# Side-chain substitutions in a minibinder for a response regulator

The target is a response regulator, or possibly one domain of it.

Target sequence: MTYTMLIVDDSRVSRLMIRTLVATQRPHWHFLEASNTQEAIDHAIRESIQLAAMDLNTSSIDGFEAARQLHALQDDTKIVLLTANVEQSVRERAQHAQLHFIGKPVTEQTVADMLAIAEG

Starting binder sequence: MVELHVRAFREFIEEGITDPEEQREFGREFVREFIREYGLSREEAKEFLRQLLEINKGNKVLYELFEEFARE

Computed backbone of the complex, before any changes:
Amino acid sequence: MTYTMLIVDDSRVSRLMIRTLVATQRPHWHFLEASNTQEAIDHAIRESIQLAAMDLNTSSIDGFEAARQLHALQDDTKIVLLTANVEQSVRERAQHAQLHFIGKPVTEQTVADMLAIAEG
Amino acid sequence: MVELHVRAFREFIEEGITDPEEQREFGREFVREFIREYGLSREEAKEFLRQLLEINKGNKVLYELFEEFARE
Repeated sequence: MTYTMLIVDDSRVSRLMIRTLVATQRPHWHFLEASNTQEAIDHAIRESIQLAAMDLNTSSIDGFEAARQLHALQDDTKIVLLTANVEQSVRERAQHAQLHFIGKPVTEQTVADMLAIAEG
Repeated sequence: MVELHVRAFREFIEEGITDPEEQREFGREFVREFIREYGLSREEAKEFLRQLLEINKGNKVLYELFEEFARE
């Protein structure tokens, strides 16, 4: 089985940095990228996705809504919301939505946590 | 970690950005976002820029851009 990771973030630099760190640990994984919710859903219609990392709040992306739509298509996908905002209310909302929540910046430890979620 | 991302930057440029103006815009975006995201100190930023200068010697547009950043 081939693991496919979807990276949803409206910044192409951010997506490059995330992909770079994950690919160092998992060089054989496939990567899909989306700059907005519509692109993410388009990928989910066409391909099986094992891990999705989603930027929680951008002008182009509502991370909670994107996660809800993705799970409507593929309920087995592990979804990680990435945010600089680690307030308790955001953490609680993620828990109630059965989503994983990880703080930015994305580091080697952040990647290790995401991989454990995907492969655990 | 700096070296890994510096190499990834170069590969990304080589794979798909051929327009010099787009290269300059992406390079500026990369420097600013990397420094901000990882909270680089002034000294760390200087080393980051030194590595960008070295790996991009053959690209005049990017070399000049990164020299400008390095002078601050």

All structures and binding effects described here are computed estimates that only experiments could confirm.

## The binder helices facing target Val13 and Met17

The first candidate carries p.Phe9Glu + p.Phe26His + p.Glu33Gln. The predicted outcome is a large decline in binding, and no reliable complex emerges. In the starting binder, Phe9 grazes target Leu16, Phe26 lies against target Arg12, Val13 and Leu16, and Glu33 hydrogen-bonds to target Ser11. Polar replacements for the phenylalanines plausibly weaken hydrophobic packing, although the three effects cannot be separated. The starting binder remains the parent sequence, the design on which substitutions are made.

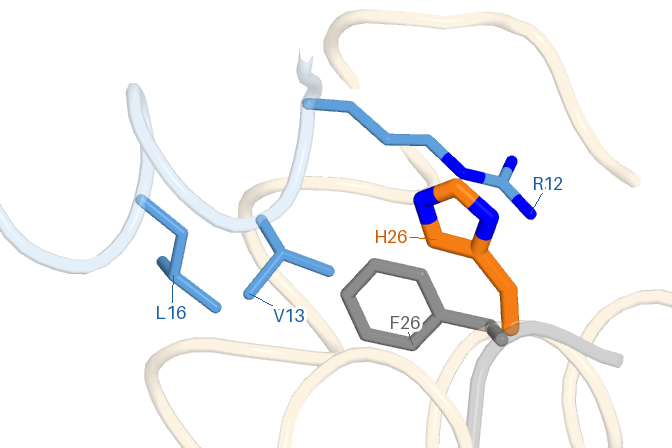
Position 26 in p.Phe26His, overlaid on the earlier pose, with the old side chain gray, the new one orange and target Arg12, Val13 and Leu16 blue. Each close-up shows one of several predicted models, with close polar atoms joined by dashes; only those that persist from model to model count as bonds in the text.

Of the parent sequence and the p.His5Leu + p.Val31Ala candidate, the parent is predicted to bind far better. Binder His5 rests against target Met17, Thr20 and Leu21, while Val31 makes no stable contact. The candidate cannot be placed with confidence. Shortening Val31 might loosen the binder's own fold, but this pair alone cannot show which substitution is responsible.

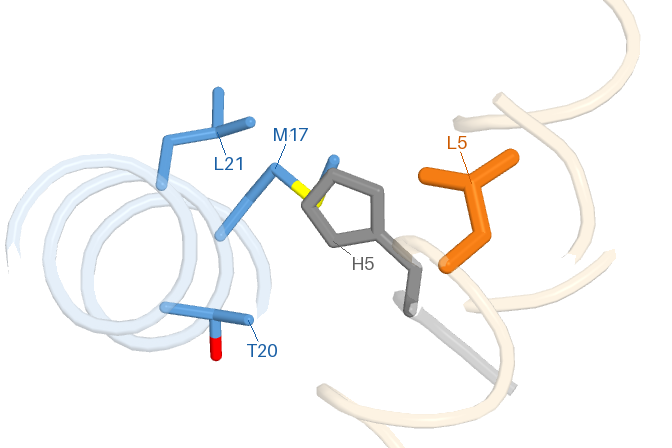
The p.His5Leu substitution beside target Met17, Thr20 and Leu21.

The combination p.His5Leu + p.Ala8Gly + p.Glu67Lys seems, by prediction, to help binding. Binder Leu5 meets target Met17, Thr20 and Leu21 as histidine did, now with a wholly nonpolar side chain that should suit this patch. Gly8 only brushes target Leu16 and Thr20, where alanine pressed against Thr20, and position 67 stays off the interface. The credit cannot be divided, but Leu5 is evidently acceptable here, which casts suspicion on p.Val31Ala in the previous candidate. All three substitutions enter the parent sequence.

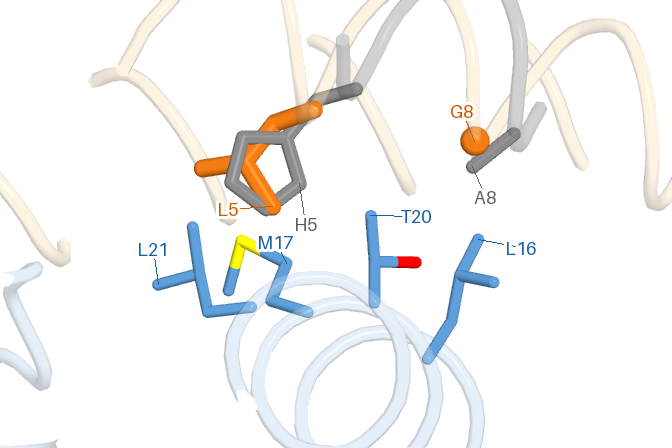
The p.His5Leu and p.Ala8Gly substitutions with target Leu16, Met17, Thr20 and Leu21.

## The edge along target Lys104 and Pro105

With p.Leu4Trp + p.Glu37Arg + p.Tyr38Arg, affinity is expected to fall sharply, and no dependable binding arrangement is found. In the parent, Leu4 touches target Thr24, Glu37 forms a salt bridge with target Lys104, and Tyr38 hydrogen-bonds to the backbone of target Val106. Glu37 and Tyr38 also cover target Met17 and Pro105. Arginines would replace an attraction to the lysine with repulsion and remove the aromatic cover, a plausible source of the loss. The parent is kept.

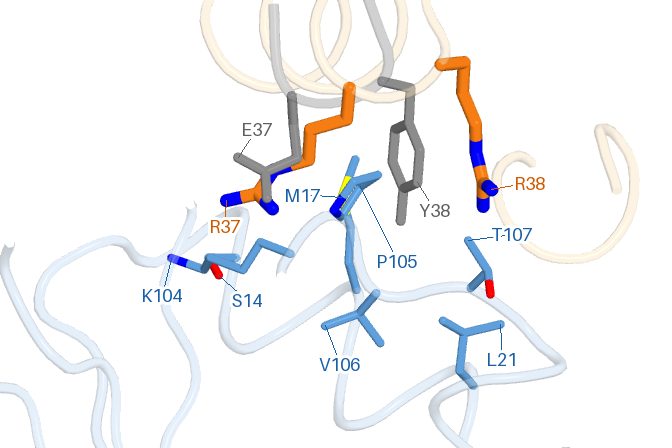
The p.Glu37Arg and p.Tyr38Arg substitutions near target Met17, Lys104, Pro105 and Val106.

The next candidate introduces p.Phe9Leu + p.Glu37Ala. Predicted binding declines steeply. Binder Leu9 sits more firmly against target Leu16 than phenylalanine did, but Ala37 loses target Met17 and the salt bridge, and scarcely reaches Pro105. Binder Arg36 now lies near the like-charged target Lys104, and the hydrogen bond from binder Glu33 to target Ser11 disappears. These losses appear to outweigh the closer contact at position 9.

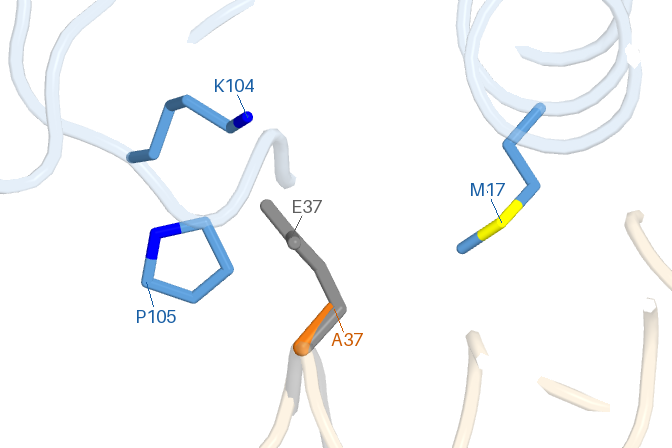
The p.Glu37Ala substitution facing target Met17, Lys104 and Pro105.

Between the parent and p.Leu5Ile + p.Phe26Met + p.Tyr38His, the prediction strongly favors the parent. The candidate has no well-defined placement. Each change looks conservative, yet isoleucine branches closer to the backbone than leucine, methionine lacks a flat ring, and histidine cannot reach as far as the tyrosine hydroxyl. Together they may disturb the fit from target Val13 across to Val106.

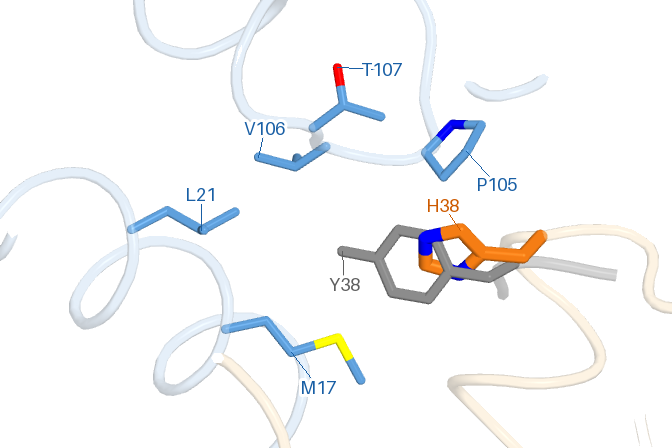
The p.Tyr38His substitution with target Met17, Pro105 and Val106.

In the model, p.Leu4Trp + p.Leu5Val + p.Glu37Ile seems to hurt binding severely. Binder Trp4 extends beyond target Thr24 to Leu21 and Glu108, but Val5 retains only target Met17. Ile37 merely skims target Ser14 and Pro105, without a salt bridge. At target Val13, binder Glu29 gains contact as Phe26 loses it, and binder Glu33 again releases target Ser11. Extra contact at the rim apparently cannot repay these losses.

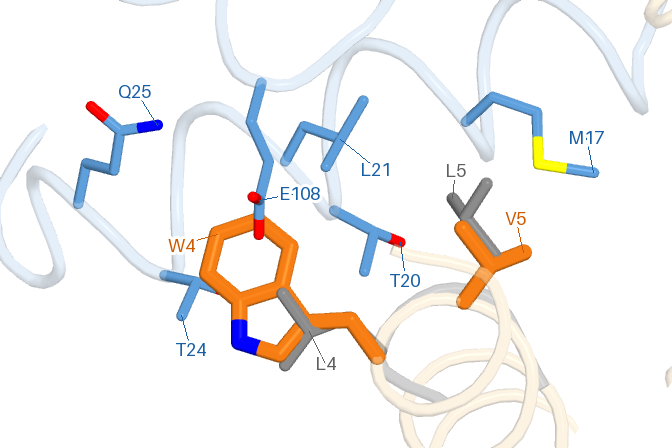
The p.Leu4Trp and p.Leu5Val substitutions among target Met17, Thr20, Leu21, Thr24 and Glu108.

## The amino terminus and the aromatic face

Given p.Met1Val + p.Leu5Glu, predicted affinity decreases. Binder Val1 keeps target Leu21 but no longer reaches Thr107. Glu5 touches the same residues as leucine, yet brings a carboxylate to a largely nonpolar patch, where shedding water is probably costly. Binder Leu4 picks up target Glu108, while Tyr38 loses target Met17. Keeping the same neighbors does not guarantee a chemical match, and the parent stays.

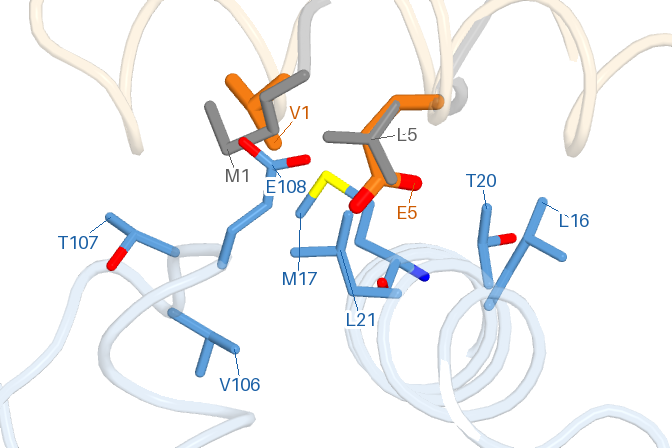
The p.Leu5Glu and p.Met1Val substitutions near target Met17, Thr20, Leu21 and Thr107.

The parent next receives p.Phe9Lys + p.Phe26Tyr. The computed result is a large decline in binding. The binder settles in a different orientation, with neither new residue in steady contact. A charge at position 9 or an added hydroxyl at position 26 may be unwelcome around target Leu16, which both phenylalanines touched.

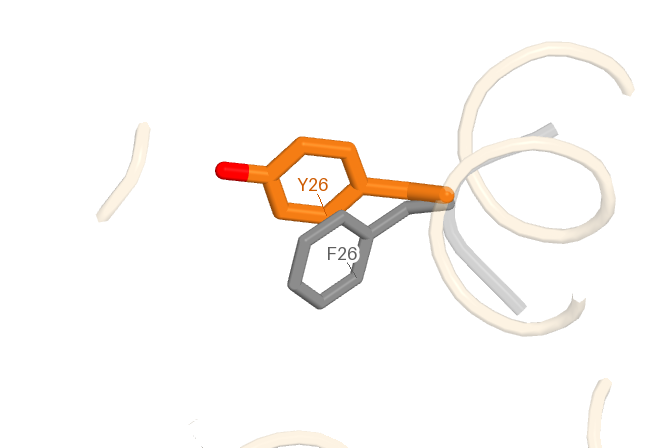
The p.Phe26Tyr site, with the old binder overlaid on the new pose and no target residue close enough to draw.

Set against p.Leu4Gln + p.Gly8Tyr, the parent is the much stronger predicted binder. Modelling gives no convincing complex for the candidate. Binder Gly8 lies close to target Leu16 and Thr20, so a tyrosine ring might hold the surfaces apart. Glutamine also makes the side chain beside target Thr24 polar, and may share responsibility.

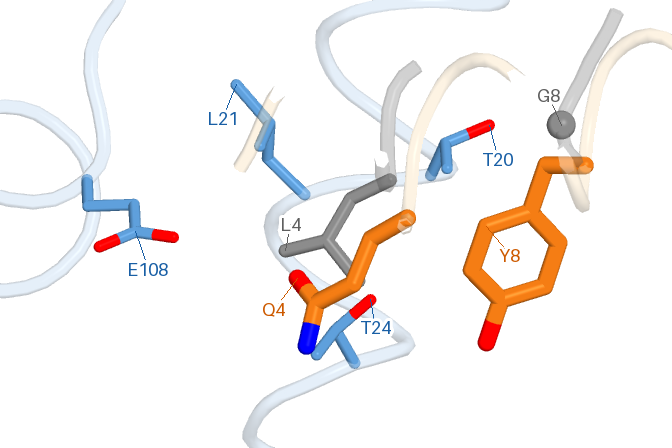
The p.Leu4Gln and p.Gly8Tyr substitutions beside target Thr20, Leu21 and Thr24.

The set p.Phe26Ser + p.Phe30His + p.Glu37Ile appears highly damaging to predicted binding. The binder docks differently, and none of these positions holds onto the target. In the parent, Phe26 and Phe30 both cover target Val13, while Glu37 pairs with target Lys104. Removing hydrophobic cover and a charge pair together probably leaves too little to favor the original orientation.

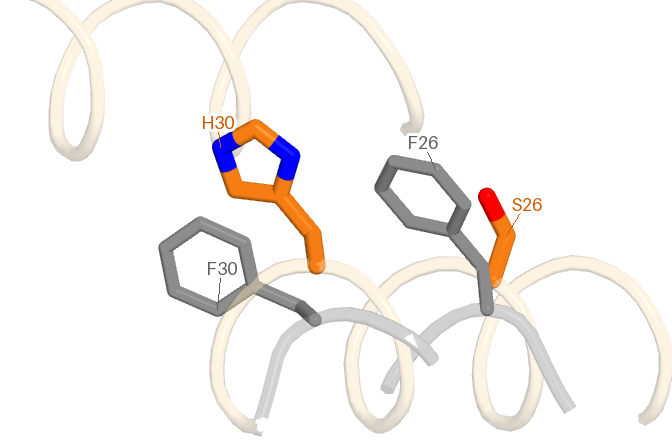
The p.Phe26Ser and p.Phe30His sites, with the old binder superposed on the new pose and no target residue within drawing range.

With p.Met1Arg + p.Phe30Lys, affinity will probably drop a long way. The modelled binder again shifts, and neither new residue engages the target. Binder Met1 had rested on target Leu21 and Thr107, and Phe30 on target Val13. Positive charges are likely poor replacements on these uncharged surfaces.

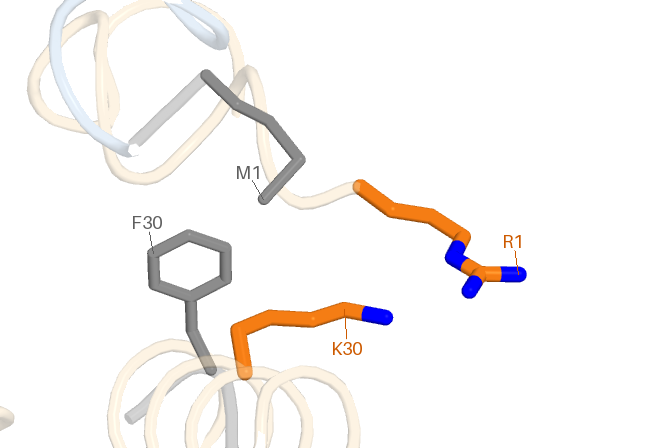
The p.Met1Arg and p.Phe30Lys sites, with the old binder laid over the new pose and no target residue near enough to show.

Another candidate carries p.Phe9Trp + p.Phe12Tyr. Predicted binding deteriorates greatly, and the placement becomes uncertain. Both parental rings adjoin target Leu16, Phe12 closely and Phe9 marginally. Aromatic character alone is not enough here: the larger indole or the added hydroxyl may crowd the interface or the binder's own core.

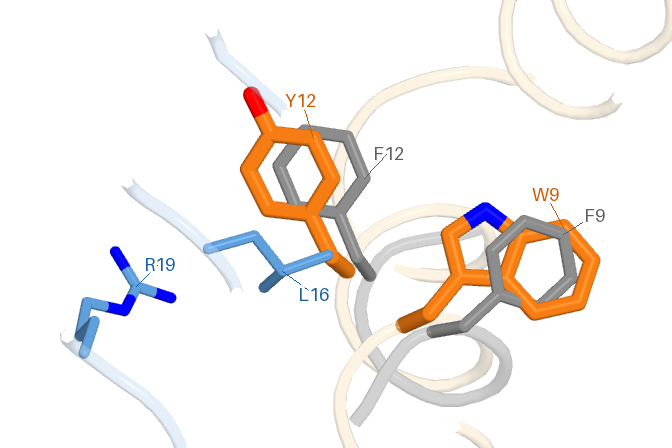
The p.Phe12Tyr and p.Phe9Trp substitutions near target Leu16 and Arg19.

Of the parent and p.Met1Tyr + p.Phe34Pro + p.Glu37Pro, the parent is expected to bind far better. No credible complex is obtained for the candidate. Proline lacks the backbone amide hydrogen that a helix needs, so two prolines probably distort the second helix, where Phe34 and Glu37 meet target Met17. Any effect of tyrosine at position 1 is obscured.

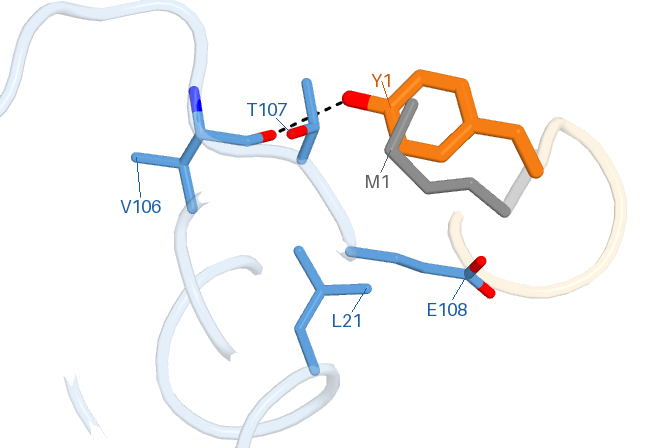
The p.Met1Tyr substitution beside target Leu21, Val106, Thr107 and Glu108.

## The patch around target Met17, Thr20 and Leu21

The pair p.Leu5Val + p.Gly8Ala seems to hurt predicted binding. Binder Ala8 regains its contact with target Thr20, but Val5 gives up target Thr20 and Leu21, keeping only Met17. Binder Leu4 gains target Thr20 and Glu29 gains target Val13, while Glu37 loses target Pro105. Valine shows the same limited reach as before, suggesting that leucine's length matters, though position 8 may also contribute.

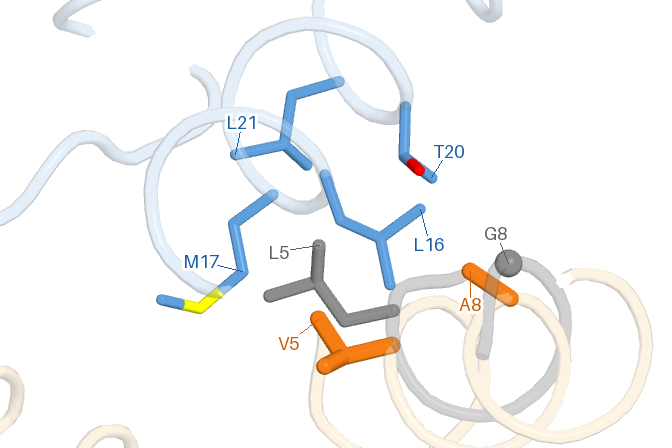
The p.Leu5Val and p.Gly8Ala substitutions opposite target Leu16, Met17, Thr20 and Leu21.

With p.Leu5Tyr + p.Glu33Lys + p.Phe34Leu, affinity is expected to decrease greatly. The binder adopts another orientation, in which Tyr5 and Lys33 have no lasting contacts and Leu34 brushes target Leu16 instead of covering Met17. Tyrosine may be too bulky for the leucine site, and lysine cannot accept a hydrogen bond from target Ser11 as glutamate can. The parent is again retained.

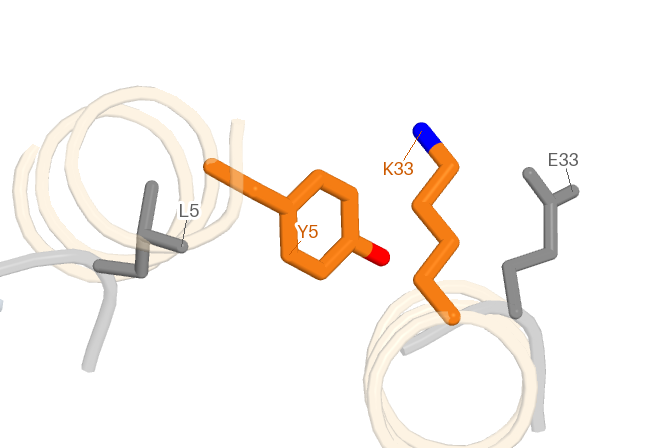
The p.Leu5Tyr and p.Glu33Lys sites, with the old binder overlaid on the new pose and no target residue close enough to appear.

## The rim and the positions beyond it

The binder now receives p.Leu4Ile + p.Ile17Met. The predicted outcome is an improvement in binding. Binder Ile4 touches target Thr24 just as leucine did. Methionine at binder loop position 17 lightly contacts target Arg12, which isoleucine did not steadily reach. Its longer, flexible chain may extend the interface a little, but neither substitution is tested alone. Both join the parent sequence.

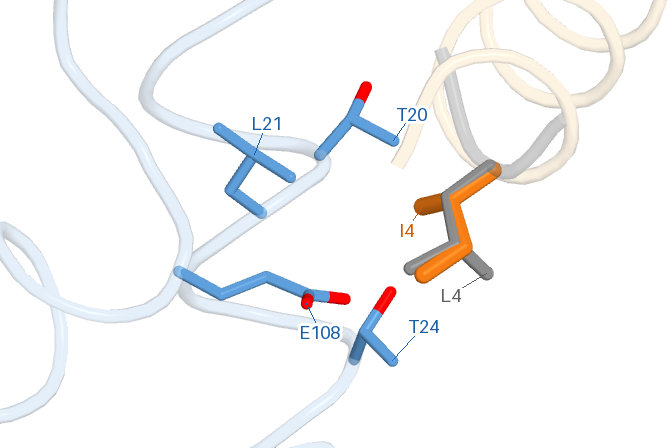
The p.Leu4Ile substitution with target Thr20, Leu21, Thr24 and Glu108.

Of this new parent and p.Gln23Met + p.Glu72Gln, the better predicted binder is the candidate. Neither position contacts the target steadily before or after, and binder Ile4 even loses target Thr24. The contacts therefore do not explain the gain, though an indirect effect through the binder's fold or charge is possible. Both substitutions are carried forward.

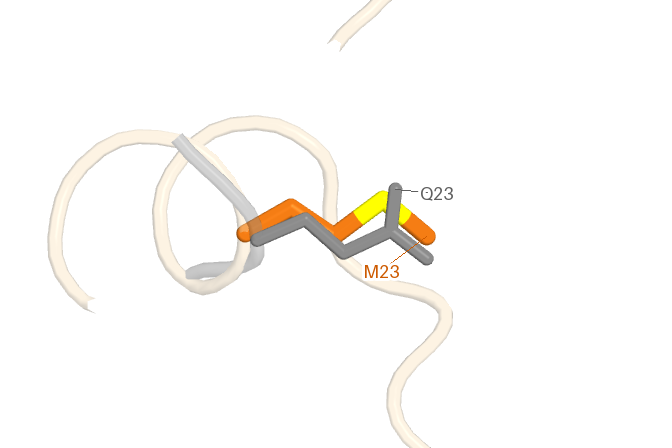
The p.Gln23Met substitution, with no target residue near enough to be drawn.

The combination p.Arg10Lys + p.Ile13Val seems not to matter for predicted binding. Both positions lie in the binder's first helix and make no persistent target contact in either form. One change preserves positive charge and the other a branched nonpolar side chain, consistent with the similar result. The parent is kept.

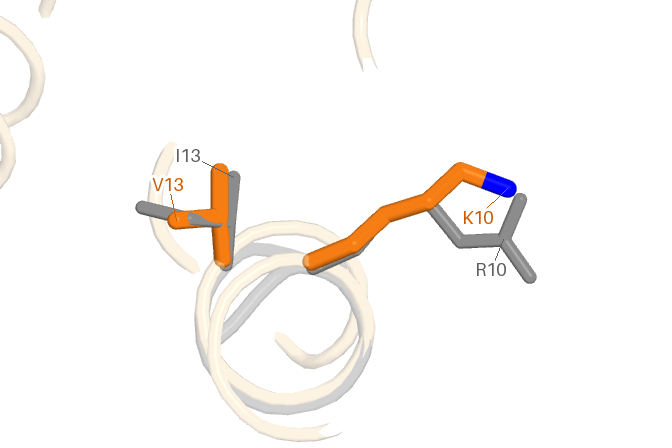
The p.Arg10Lys and p.Ile13Val substitutions, with no target residue in drawing range.

## The assembled interface

The best design overall carries p.Leu4Ile + p.His5Leu + p.Ala8Gly + p.Ile17Met + p.Gln23Met + p.Glu67Lys + p.Glu72Gln. It is predicted to bind far better than the starting binder, and its interface is modelled with confidence.

Final binder sequence: MVEILVRGFREFIEEGMTDPEEMREFGREFVREFIREYGLSREEAKEFLRQLLEINKGNKVLYELFKEFARQ

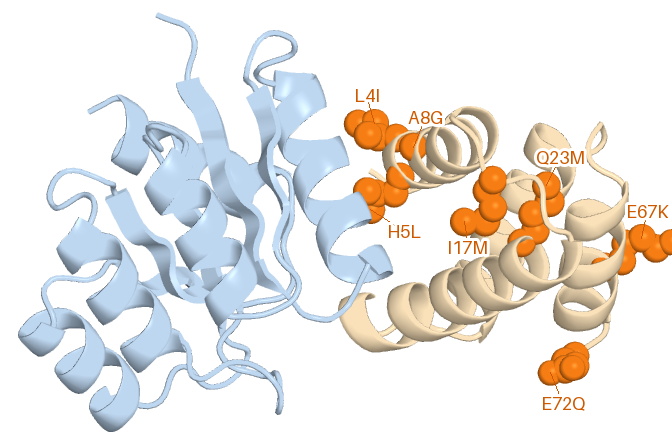
The whole final complex, with the target pale blue, the binder pale orange and the side chains that differ from the start as orange spheres.

## What the target asks of a binder

The predictions favor a nonpolar face along the target helix that bears Val13, Leu16, Met17, Thr20 and Leu21. Binder Leu5 covers target Met17, Thr20 and Leu21, and binder Met1 spans target Leu21 and Thr107. Binder phenylalanines supply the rest: Phe12 at target Leu16, Phe26 at Arg12, Val13 and Leu16, Phe30 at Val13, and Phe34 at Met17. A small residue appears to suit position 8.

Around this face, the predictions favor specific polar partners. Binder Glu29 pairs with target Arg12, Glu33 with target Ser11, and Glu37 with target Lys104. Binder Tyr38 covers target Met17 and Pro105 while hydrogen-bonding to the Val106 backbone.

They disfavor charges on the nonpolar face, a shorter or bulkier residue at position 5, prolines in the second helix and loss of the acid at position 37. Even close analogs of the interface aromatics appear only in candidates with much weaker predicted binding. Because every candidate combines substitutions, these preferences remain inferences. The safest reading is to preserve the aromatic face and its flanking glutamates, and to explore the rim and outlying positions with modest changes.